Q: An exposed isoleucine sits on a strand of the target, a greasy spot in a largely polar site. The protein is aspartate kinase from Pseudomonadota, possibly just one domain, and the binder is a nanobody, numbered sequentially along its chain.

Target: MAPRIKLRLLDGAYGVARLHADASIPAWADGAGFLSISRTDDELSVVCRQERIPDDVQSDIGWNCLKLQGPFAFDETGIVLSVIEPLSTNDIGIFVVSTFDGDHLLVKSKDLEKTSELLADAGHSLV

Starting nanobody: QVQLAETGGGLVQPGGARTLSCAASESLDNLVYTGWYRQAPGKPRELVAEIMKIGIAYYGDSLKGRFTISRDNAANTVNLQMNNLAPEDTALYYCNAIRQEGSRSKRYWGQGTQVTVSS

Predicted starting complex, target first:
Amino acid sequence: MAPRIKLRLLDGAYGVARLHADASIPAWADGAGFLSISRTDDELSVVCRQERIPDDVQSDIGWNCLKLQGPFAFDETGIVLSVIEPLSTNDIGIFVVSTFDGDHLLVKSKDLEKTSELLADAGHSLV
Amino acid sequence: QVQLAETGGGLVQPGGARTLSCAASESLDNLVYTGWYRQAPGKPRELVAEIMKIGIAYYGDSLKGRFTISRDNAANTVNLQMNNLAPEDTALYYCNAIRQEGSRSKRYWGQGTQVTVSS
């Protein structure tokens, strides 16, 4: 049986901000909603509610965040694949942030309606 | 370049109501988000309300229930109905829009309209 996943549309719009790799974690990142902070040798990347990102910070805004509702068992495979495959094959740009408890899917706001249709066609549901 | 023009500001008594309107220079169908922010003197700008092209609206935490955002696609305006206004609602209210331009999103701001709630 293919996985059937419940996804929840989080409130608000999201953005992805880029800071220098050696930057301090900005105070504006912290707040309500989903927050992801990733540091690499090349950048400090912050995913958060877009209204918190200062206008002068390099960023890509206008994302919506869908939380994949868990829990997921050890023997469940293809959870993320089952969600992203219908989107990818229809040229929807996305990214996924995986955490200990689950996954968050980011889609551009312009694609949210089509994303909802594609996920429903694949047997998933938005709650 | 999207131009946004706010109207409807002014002086209002406590408990009063007011509707702000934002006229966009292009079709709202090109704007994935439209909304209202506000900034009181000495305070950071905060989200009041925003509405997606598909009609889903988001509100600032303390404002839900008193304020209602709507799109009027025929008039090409985004409207903010404000009820039960209090002195803490005194602020410069800015229209905001996000236009999708290919793979990128670009933010536009209006000049703002002042709402003053007399104490």

How do they meet?

A: That isoleucine, Ile61, lies against the binder's CDR3. CDR1 and CDR2 reach the target's loop at Asp11 to Ala13 and its helix around Ser109, while the framework meets Glu51 and Asp55. All structures here are computed, so every effect on binding is a prediction, not a measurement.

Q: Take the binder's Ser103 to Phe, in CDR3. What happens?

A: The modelled interaction gets weaker. Serine only grazes the target's Asp60 and Lys108, and with phenylalanine the model finds no reliable pose. A large hydrophobic ring may suit that charged edge poorly.

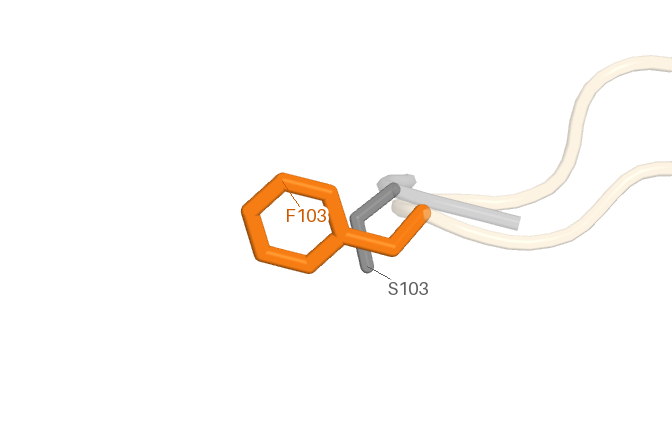
Ser103 to Phe, with the old side chain gray and the new one orange; target residues, blue in these close-ups, are too distant to appear. These views use one predicted model apiece and draw its polar contacts as dashes; the discussion ignores those that don't recur across predictions.

Q: And Ser105 to Ala, in the same loop?

A: This variant is more likely to bind, by the model, and becomes the parent. Serine rests on the target's Ile61 and hydrogen-bonds to its backbone and to Lys108. Alanine keeps only the packing. Perhaps a methyl group suits isoleucine better, and those bonds barely repay the cost of stripping water from a hydroxyl.

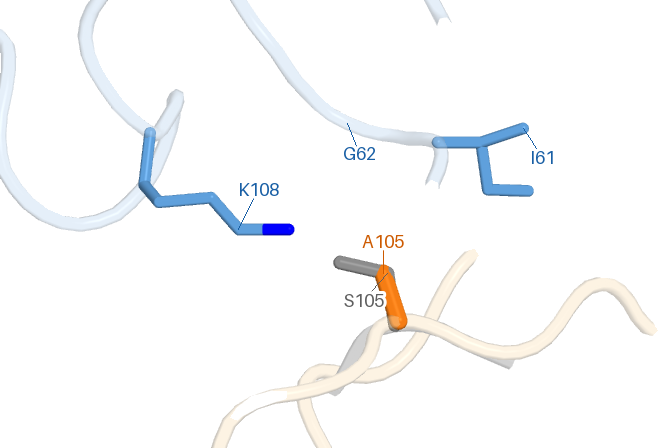
Ser105 to Ala, with the target's Ile61, Gly62 and Lys108.

Q: What does Tyr58 to Arg do in CDR2?

A: The modelled interaction gets much weaker. In the parent, tyrosine lies against the target's Asp11 and Gly12 and hydrogen-bonds to Asn64. Arginine leaves the placement uncertain. Despite the nearby aspartate, a flat ring seems to fit this loop better than a flexible positive chain.

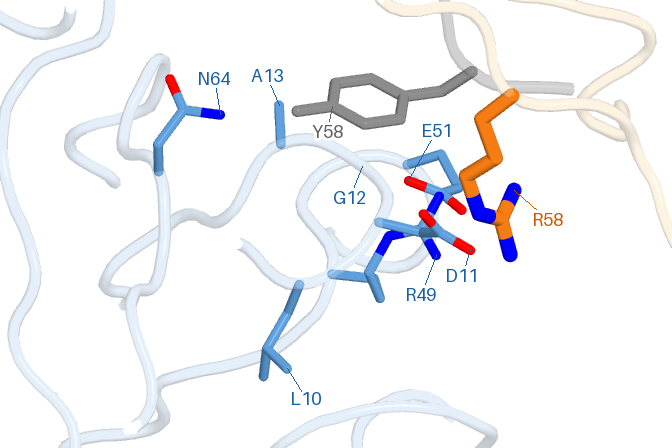
Tyr58 to Arg, with target residues including Asp11, Gly12 and Asn64.

Q: How about Ile56 to Thr, also in CDR2?

A: By the model, binding is less likely. Isoleucine brushes the target's Leu9, whereas threonine makes no lasting contact, and the binder's Tyr58 loses its hydrogen bond to Asn64. The larger hydrophobic side chain may help position its neighbors.

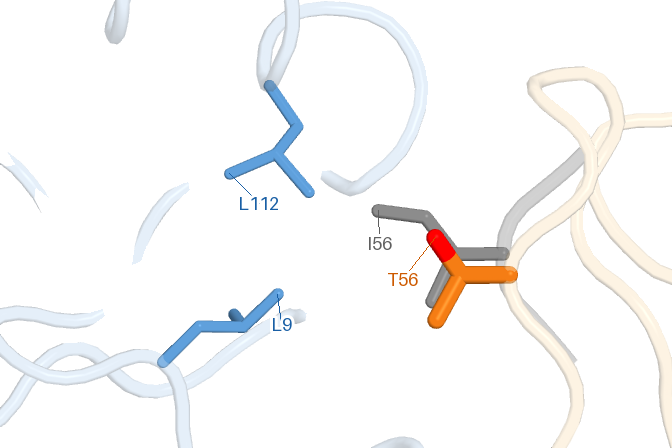
Ile56 to Thr, with the target's Leu9 and Leu112.

Q: What comes of Met52 to Leu, in that loop?

A: The modelled interaction weakens. Methionine nestles against the target's Asn64, Ser109 and Leu112, but leucine only skims Asn64 and Leu112. Both are hydrophobic, so the difference is probably shape: leucine is branched and has less reach.

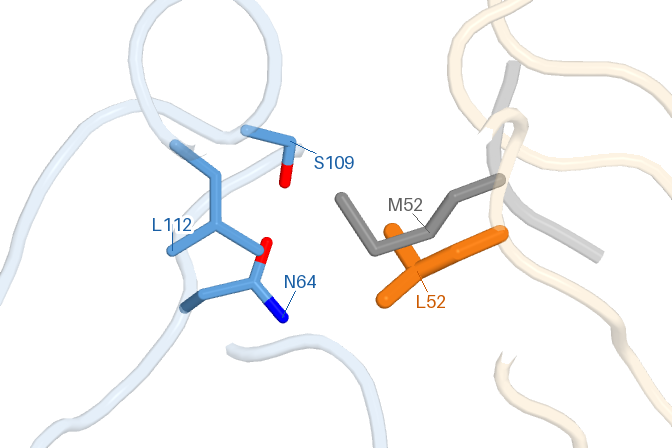
Met52 to Leu, with the target's Asn64, Ser109 and Leu112.

Q: And Met52 to Tyr?

A: That variant is far less likely to bind, by the model. Methionine's three-way contact gives way to a complex that cannot be placed with confidence. Taken with leucine, this suggests a space suited to a slender, flexible chain.

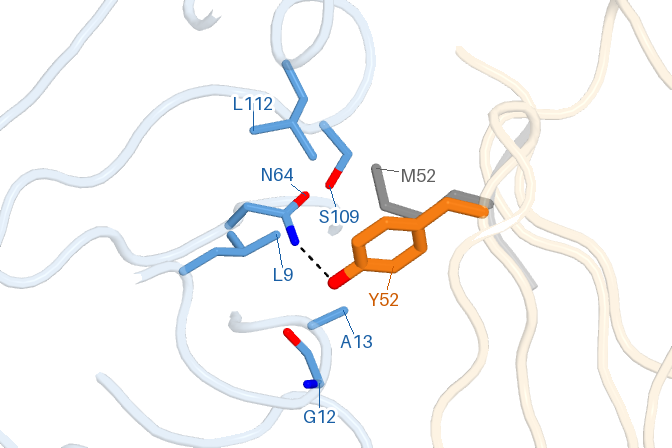
Met52 to Tyr, with target residues including Asn64, Ser109 and Leu112.

Q: What about Ile54 to Asn, still in CDR2?

A: The modelled interaction becomes much weaker. Isoleucine leans on Glu113 in the target's helix, and no dependable pose emerges with asparagine. Although glutamate is charged, its stem and the adjacent Leu112 offer nonpolar surface, which an amide probably covers poorly.

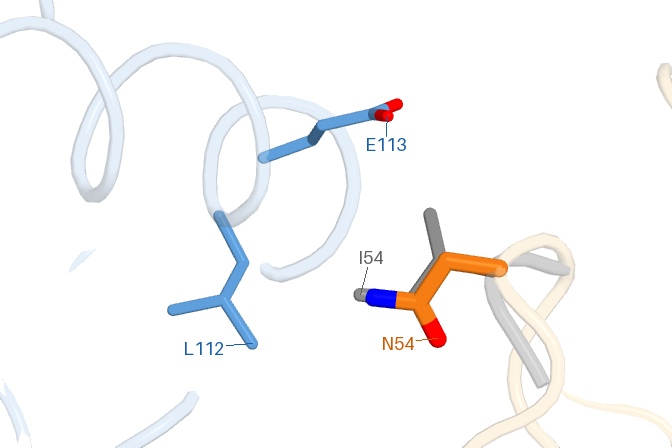
Ile54 to Asn, laid onto the parent's pose, with the target's Leu112 and Glu113.

Q: How does Thr34 to Val fare in CDR1?

A: The modelled interaction gets stronger, and the substitution is kept. Neither residue steadily touches the target, but the binder's neighboring Tyr33 gains a hydrogen bond to the target's Ser109. Exchanging a hydroxyl for a methyl may settle the loop and so aim that tyrosine better.

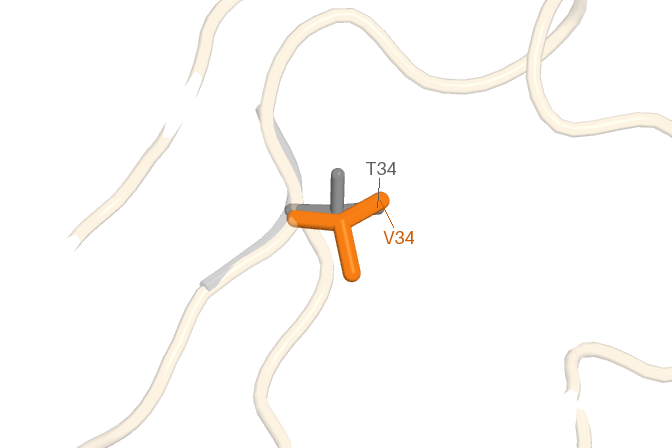
Thr34 to Val, with no target residue near enough to draw.

Q: What follows from Tyr59 to Leu, in CDR2?

A: Binding becomes far less likely, by the model. Tyrosine just touches the target's Arg49, and leucine has no stable contact. The binder's Tyr58 now packs against Arg49, and its Glu50 no longer sits near the like-charged target Glu51, but its Tyr33 loses both packing and hydrogen bond with Ser109. The ring may support the arrangement of the wider binding face.

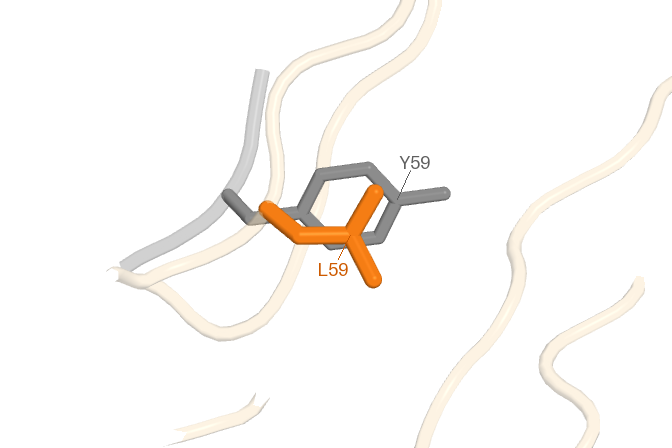
Tyr59 to Leu, with no target residue in range.

Q: And Val32 to Ile, in CDR1?

A: The model makes this variant more likely to bind, so it is the new parent. Both side chains rest against the target's Lys110. The contact partner is unchanged, though the extra carbon may cover more of the lysine's hydrocarbon stem.

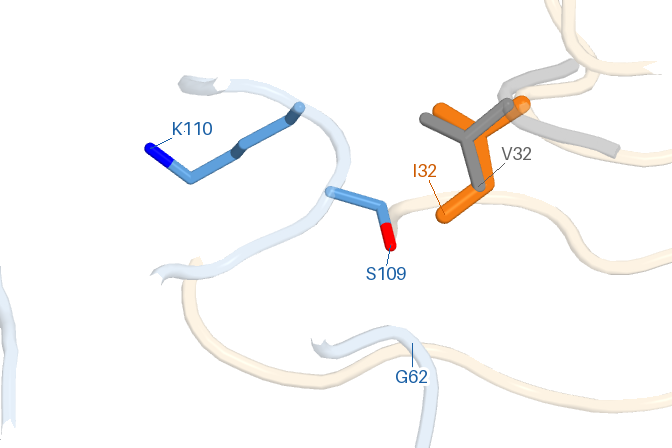
Val32 to Ile, with the target's Gly62, Ser109 and Lys110.

Q: What happens next door, with Tyr33 to Ile?

A: The modelled interaction is weaker. Tyrosine packs against the target's Ala13 and Ser109 and hydrogen-bonds to Asn64 and Ser109. Isoleucine makes only glancing contact with Ala13, Gln50 and Ser109. It lacks both the ring and the hydroxyl, and either loss could matter.

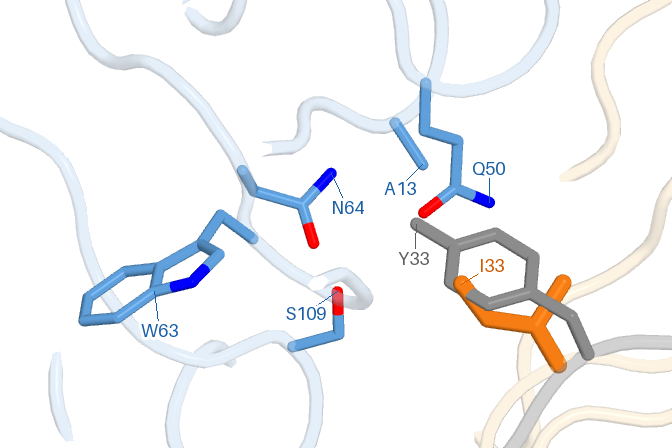
Tyr33 to Ile, with target residues including Ala13, Asn64 and Ser109.

Q: What is the effect of Lys53 to Asn, in CDR2?

A: The modelled interaction strengthens, and this substitution joins the parent. Neither lysine nor asparagine holds a contact with the target, so the contacts do not explain the gain.

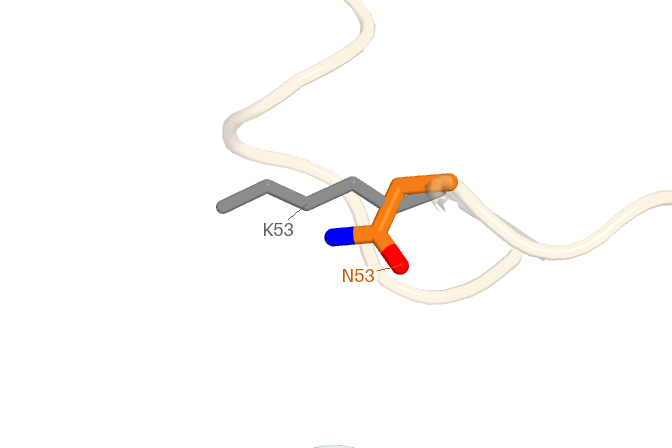
Lys53 to Asn, with no target residue close enough to show.

Q: How about Glu50 to Asn, in the same loop?

A: The variant is much less likely to bind, by the model. Glutamate sits near the target's Glu51, an apparent repulsion that asparagine removes without making a steady contact of its own. The binder's Arg107 gains a salt bridge to the target's Asp55, but its framework Asp61 loses the one it makes to the target's Arg49 in the parent. Relieving a local strain may shift the binder at a greater cost elsewhere.

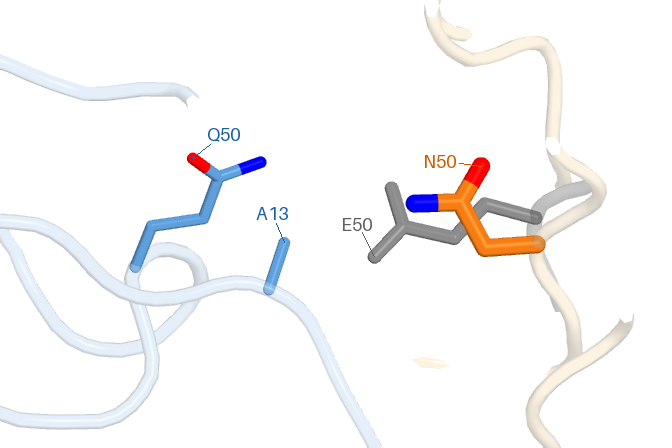
Glu50 to Asn, with the target's Ala13 and Gln50.

Q: And Tyr59 to Phe?

A: The modelled interaction stays about the same, and the parent keeps tyrosine. It lightly touches the target's Asp11 and Arg49, while phenylalanine touches only Arg49. Set beside the leucine variant, this suggests that the ring matters and the hydroxyl is dispensable.

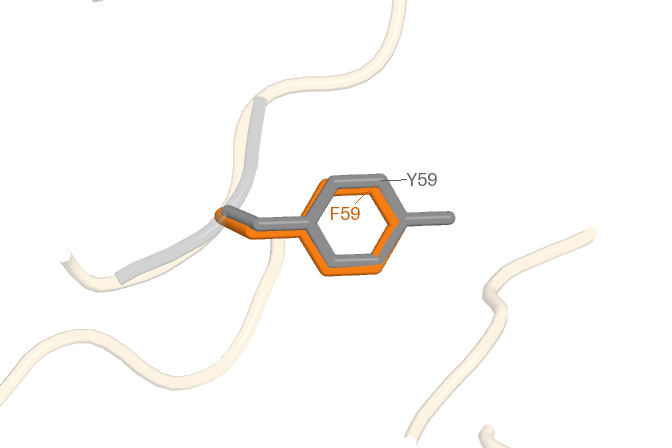
Tyr59 to Phe, with no target residue near enough to appear.

Q: What does Gln100 to Leu do in CDR3?

A: The modelled interaction gets far weaker. Both residues lie against the target's Lys110. The binder's Ile32 gains packing on Ser109, while the salt bridge from its Asp61 to the target's Arg49 disappears. A polar tip may suit this spot beside lysine, though the local contacts hardly explain so large a drop.

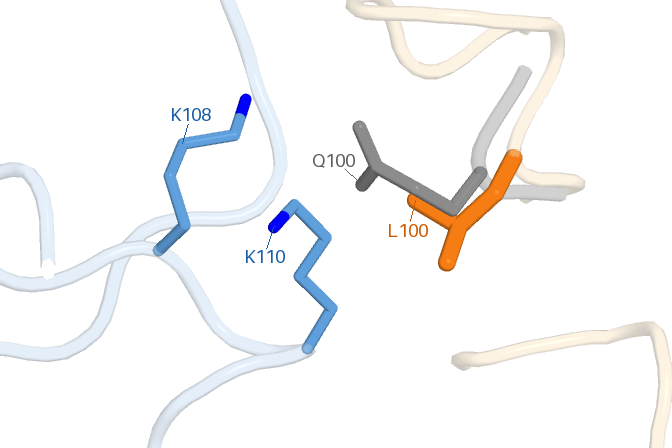
Gln100 to Leu, with the target's Lys108 and Lys110.

Q: Which design comes out best overall?

A: The one carrying Ser105 to Ala, Thr34 to Val, Val32 to Ile and Lys53 to Asn. By the model, it is far more likely to bind than the starting nanobody, and its interface is confidently predicted.

Final nanobody: QVQLAETGGGLVQPGGARTLSCAASESLDNLIYVGWYRQAPGKPRELVAEIMNIGIAYYGDSLKGRFTISRDNAANTVNLQMNNLAPEDTALYYCNAIRQEGSRAKRYWGQGTQVTVSS

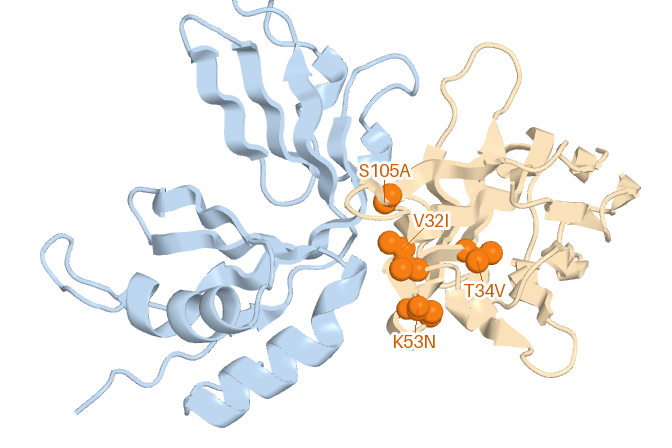
The final complex, with the target pale blue, the binder pale orange and the substituted side chains as orange spheres.

Q: So what does this target want from a binder?

A: The predictions favor nonpolar cover for the target's Ile61, supplied by the binder's small Ala105 alongside Ile98 and the stem of Arg107. Along the helix they favor isoleucine at binder position 32 and glutamine at 100 against Lys110, with flexible Met52 and hydrophobic Ile54 against Leu112. Tyrosines at 33 and 58 cover the target's Asp11 to Ala13 loop and both hydrogen-bond to Asn64.

Salt bridges complete the modelled interface, joining the binder's Arg45, Asp61 and Arg104 to the target's Asp55, Arg49 and Asp60, respectively, though none is tested directly. Binder positions with little contact count too: valine at 34, asparagine at 53, isoleucine at 56 and an aromatic ring at 59.

The predictions argue against bulky rings at binder positions 52 and 103, leucine at 52, 59 or 100, polar replacements for Ile54 or Ile56, giving up Tyr33 or Tyr58, and exchanging Glu50 for asparagine merely because it sits near a like charge.